The target was a bacterial GWxTD domain-containing protein.

Target sequence: MPLRLSMLALVLVLAQSAPARGQDDASSFTTELGRAAVEFENDAIQLVAAYYYSQENHDSRWLLIEAAVTTEERTTIHRDAFRVVTPDGVEIPLASHARFRSDVERVRGLVQNASPTRHNIGSYFRRWRQEPFRFFRLPGTGTIQDDFVVDSDRTVLGDLFFASPTDAWANGTYTLVVELEGLRALVPIELD

Starting binder sequence: MIIILNVKDSDEVSYFLHKYLGADVDLYQKGKNEYEAEYYEDGELKTVLVEFKDGLYILKFLN

All structures and binding changes described here were predicted by computation, not measured.

The first candidate carried the edit Asp11Gln in the binder's first helix, and computed binding went down sharply. Asp11 had formed a salt bridge with the target's Arg134, rested against Gly142 and hydrogen-bonded to the Thr143 backbone. With glutamine, the binder could not be placed reliably. Glutamine has no charge, so the pairing with arginine probably mattered.

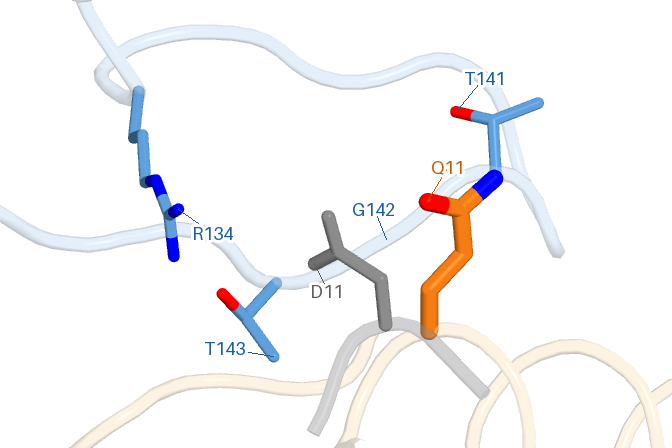
Asp11Gln, with the old side chain in gray, the new one in orange, and target residues Arg134, Thr141, Gly142 and Thr143 in blue. Throughout, dashed lines are the polar contacts of just the one model drawn; only those that persist from model to model count as bonds in the text.

Ser14Lys, also made on the starting design, sent computed binding far down. The serine had lain against the target's Gly140 and Gly142, hydrogen-bonding to the latter's backbone. No dependable bound structure emerged with lysine, whose long side chain may not have fitted so near the target's loop.

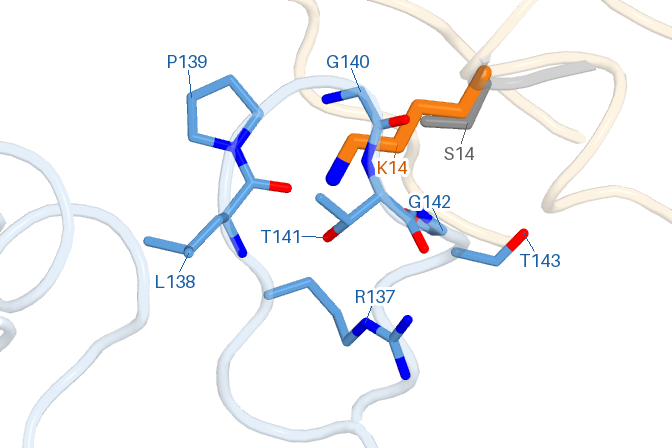
Ser14Lys, laid onto the earlier design's pose, with target residues Arg137 through Thr143.

With Val25Tyr, in a binder loop, computed binding went down steeply. Val25 had made a backbone-to-backbone hydrogen bond with the target's Gly140. The variant's placement was uncertain, but a bulky ring could have disturbed that close approach.

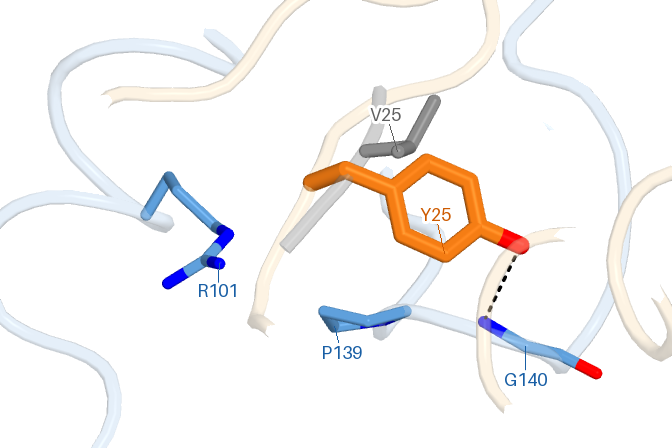
Val25Tyr with target residues Arg101, Pro139 and Gly140.

Gln29Phe changed the binder's second strand, and computed binding went up. Phenylalanine kept the backbone hydrogen bond to the target's Ile144 and still lay against Gln145, though without glutamine's hydrogen bond to it. The binder's Asp24 also lost its salt bridge to the target's Arg101. These contacts did not explain the gain. The edit was carried forward.

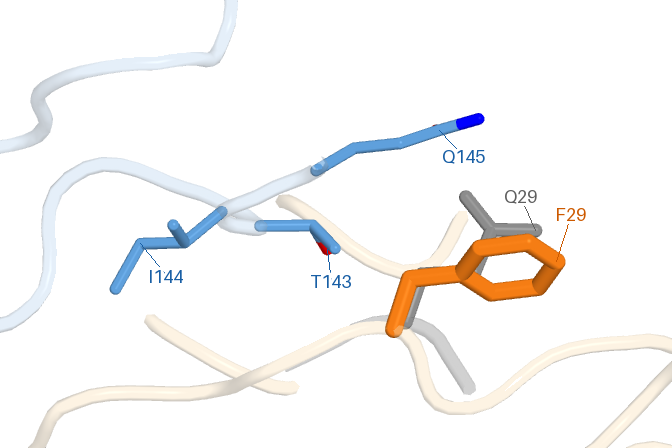
Gln29Phe with target residues Thr143, Ile144 and Gln145.

Adding His18Asn in the first helix moved computed binding up again. Both histidine and asparagine sat against the target's Gly140, so no new contact accounted for the change, although the smaller side chain may have fitted more easily. The best design so far now held Asn18 and Phe29.

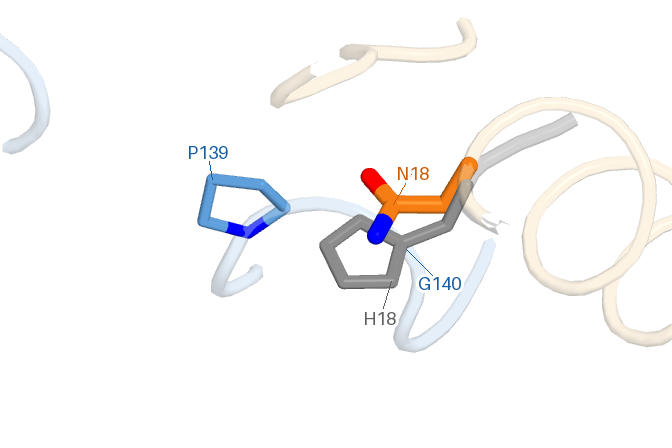
His18Asn with target residues Pro139 and Gly140.

The next candidate, Phe29Gln, restored the original residue, and computed binding went down. Glutamine regained its hydrogen bond to the target's Gln145 and kept the backbone bond to Ile144. An extra hydrogen bond thus did not guarantee a gain, and Phe29 stayed.

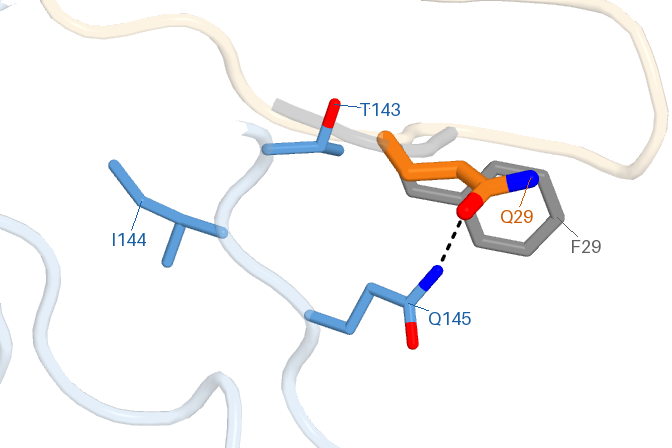
Phe29Gln with target residues Thr143, Ile144 and Gln145.

Phe29Glu likewise took computed binding down from the best design so far. Glutamate met the target's Ile144 and Gln145 much as glutamine had, while the binder's Asp24 came to rest on the target's Arg101. Nothing in these contacts clearly explained the drop.

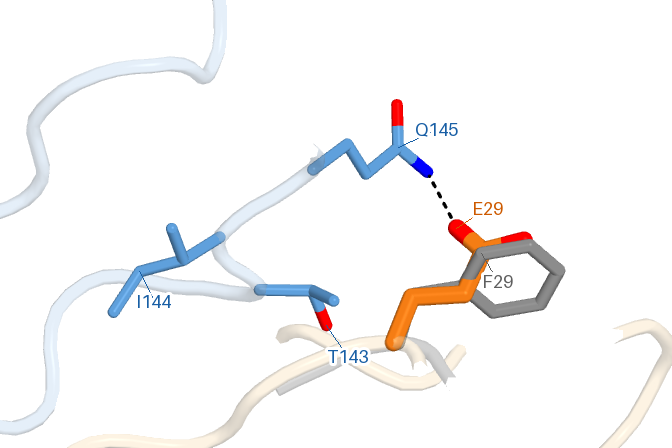
Phe29Glu with target residues Thr143, Ile144 and Gln145.

After Val25Phe, computed binding went down by a wide margin. The backbone hydrogen bond to the target's Gly140 survived, the phenylalanine added contact with that glycine, and the binder's Tyr15 reached the target's Thr141. The contacts gave no reason for the loss, though accommodating the ring may have strained the binder's loop.

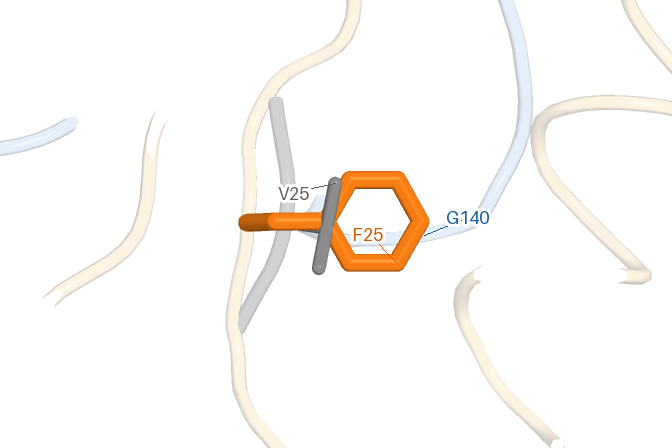
Val25Phe with target residue Gly140.

Tyr28Asn, in the second strand, drove computed binding far down. Tyrosine had lain against the target's His97 and Ile144, whereas asparagine reached only Ile144. The binder's Val25 also lost its backbone bond to the target's Gly140, although binder Asp24 gained contact with target Arg101. The ring probably supplied a breadth of surface that a short amide could not.

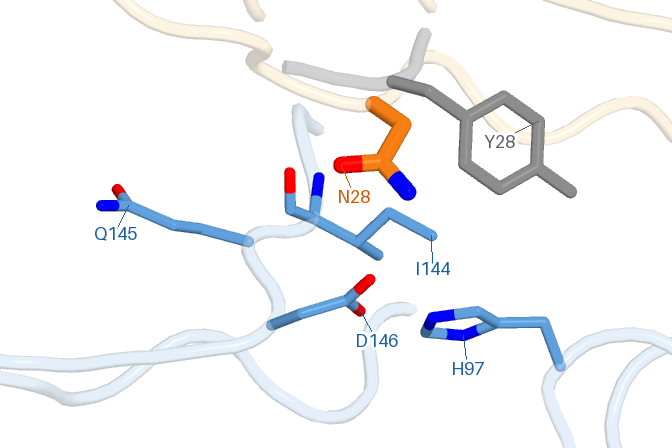
Tyr28Asn with target residues His97, Ile144, Gln145 and Asp146.

Val25Tyr was tried again, now alongside Asn18 and Phe29, and computed binding went down. Tyrosine only grazed the target's Pro139 and Gly140, and the backbone bond from position 25 disappeared, although the binder's Ser14 gained a hydrogen bond to the Gly140 backbone. Together, the edits at position 25 suggested that it tolerated aromatic bulk poorly.

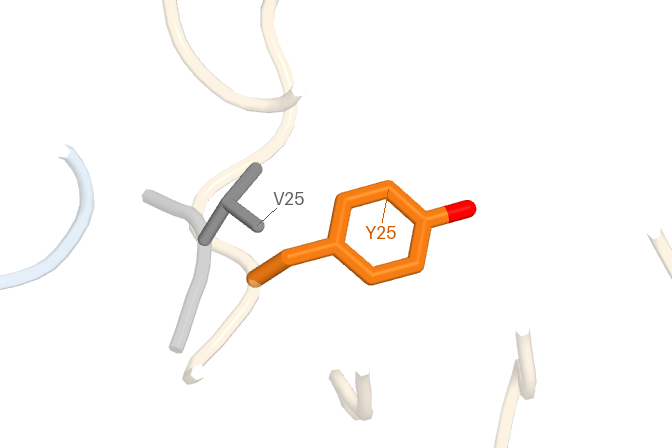
Val25Tyr, with no target residue near enough to be drawn.

With Asp26Trp, in the second strand, computed binding went up. Aspartate had touched the target's Arg101 and Ile144 and formed a salt bridge with the arginine. Tryptophan gave up the bridge but kept both neighbors and extended to the target's Val104 and Pro139. Covering this largely nonpolar patch with a broad ring plausibly outweighed the lost charge pair. Elsewhere, the binder's Asp11 gained a hydrogen bond to target Thr143, its Tyr15 met target Thr141, and its Asp24 sat near the like-charged target Glu105. Trp26 joined the best design so far.

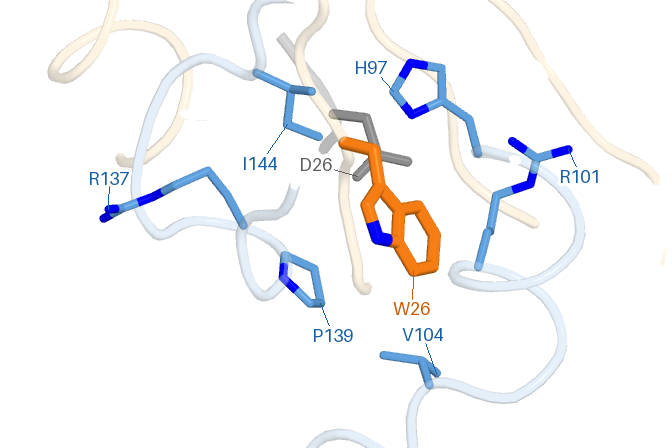
Asp26Trp with target residues His97, Arg101, Val104, Arg137, Pro139 and Ile144.

Asp11Tyr pushed computed binding down sharply. Tyrosine leaned on the target's Thr141 and Gly142 but lost the salt bridge to Arg134 and the hydrogen bonds to Thr143. The binder's Tyr15 also left the target's Thr141. As with glutamine earlier, the result pointed to a need for a compact, negatively charged side chain here.

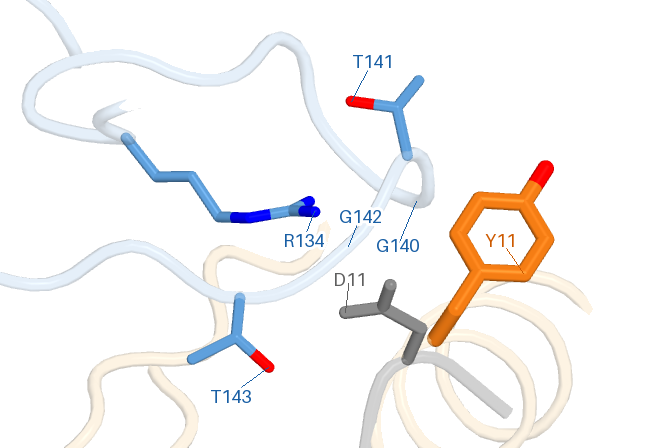
Asp11Tyr with target residues Arg134 and Gly140 through Thr143.

Phe29Asp left computed binding about the same. Aspartate kept the backbone bond to the target's Ile144 and the contact with Gln145, to which it added a hydrogen bond. Glutamine and glutamate had done likewise yet fared worse, so neither the contacts nor a simple preference for nonpolar residues explained this position. Phe29 was retained.

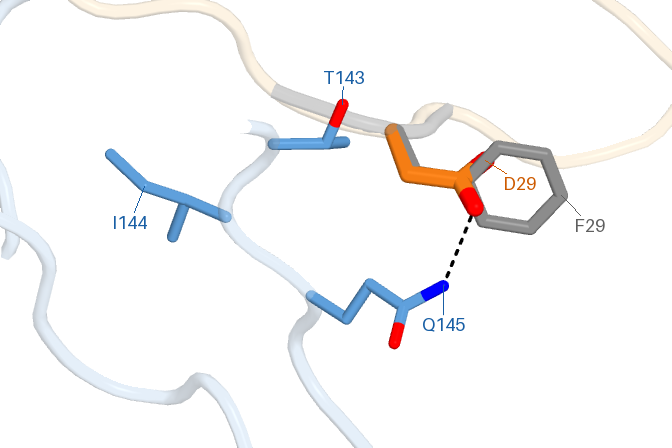
Phe29Asp with target residues Thr143, Ile144 and Gln145.

When Tyr28Phe removed the ring's hydroxyl, computed binding went down. In the best design so far, Tyr28 hydrogen-bonded to the target's Arg101 as well as touching His97 and Ile144. Phenylalanine preserved the packing and lost only the hydrogen bond, suggesting that the hydroxyl made its own contribution.

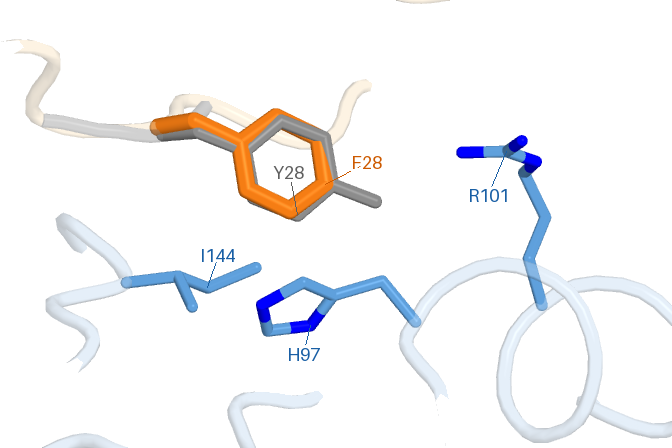
Tyr28Phe with target residues His97, Arg101 and Ile144.

At the same position, Tyr28Glu brought computed binding down steeply. Glutamate still touched the target's Ile144 but lost His97 and the bond to Arg101, and it placed a negative charge near the target's Asp146. The binder's Tyr40 also lost its hydrogen bond to that arginine, and its Leu45 no longer rested there. Charge repulsion probably compounded the loss of the ring.

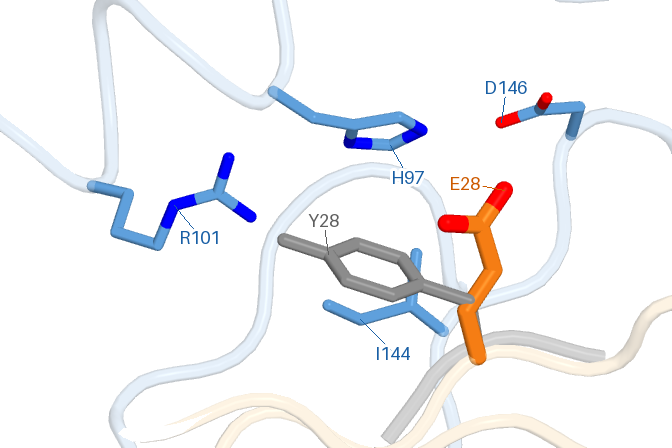
Tyr28Glu with target residues His97, Arg101, Ile144 and Asp146.

For Ser10Glu, in the first helix, computed binding went far down. Serine had hydrogen-bonded to the target's Thr143, which glutamate hardly reached. The binder's Asp11 lost its own hydrogen bonds to that threonine and its Tyr15 left target Thr141, although its Ser14 gained contact with target Gly140. The longer, charged side chain seemed to unsettle the surrounding polar network.

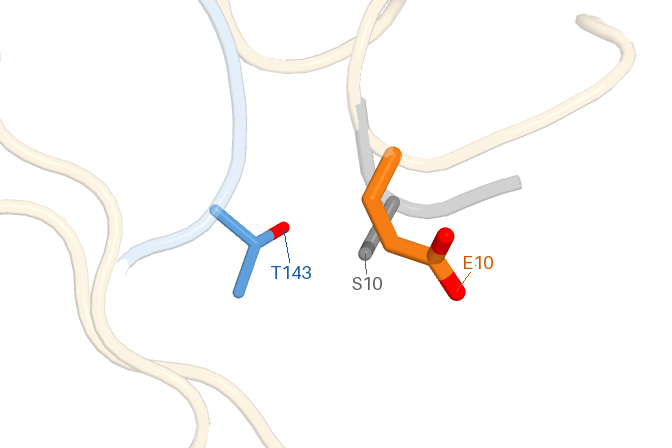
Ser10Glu with target residue Thr143.

The candidate carrying Asp24Leu, a loop edit, saw computed binding go down heavily. Leucine kept the contact with the target's Pro139 and removed the like-charge encounter with Glu105, but it forfeited the salt bridge that aspartate now made with the target's Arg108. The binder's Asp11 also lost a hydrogen bond to target Thr143. The attraction to arginine was probably worth more than the repulsion cost.

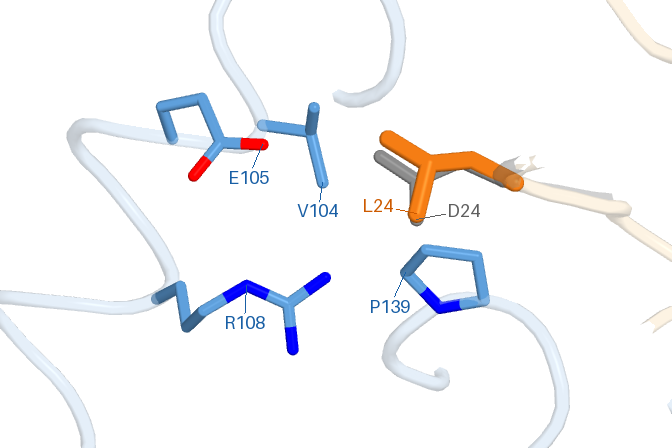
Asp24Leu with target residues Val104, Glu105, Arg108 and Pro139.

The best design overall combined His18Asn, Asp26Trp and Gln29Phe. Its computed binding was far above that of the starting design, and its interface was predicted with confidence.

Final binder sequence: MIIILNVKDSDEVSYFLNKYLGADVWLYFKGKNEYEAEYYEDGELKTVLVEFKDGLYILKFLN

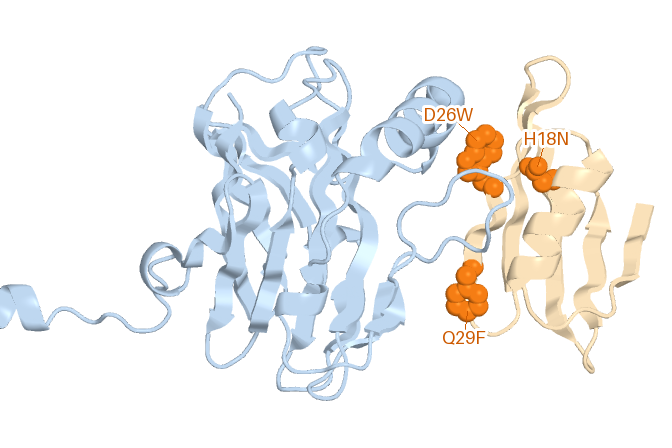
The whole final complex, with the target in pale blue, the binder in pale orange and the side chains that differ from the start as orange spheres.

The predictions favored a binder that held the target's loop from Pro139 to Gln145 through backbone hydrogen bonds, with binder Val25 joined to target Gly140, and binder Leu27 and Phe29 to target Ile144. Along the binder's helix they favored compact polar residues: Ser10 and Asp11 bonded to target Thr143, Asp11 paired with target Arg134, and Ser14 and Asn18 lay against the loop's glycines.

On the binder's second strand, they favored large aromatic side chains. Trp26 covered the target's Arg101, Val104, Pro139 and Ile144, while Tyr28 offered its ring to target His97 and Ile144 and its hydroxyl to Arg101. The binder's Glu38, Tyr40 and Leu45 also engaged that arginine, though they were never edited. Binder position 24 suited an acid facing target Arg108, and position 29 accepted phenylalanine or aspartate about equally.

The predictions argued against long, charged side chains at binder positions 10 and 14, loss of the negative charge at 11 or 24, aromatic bulk at 25, loss of the ring or hydroxyl at 28, and glutamine or glutamate at 29.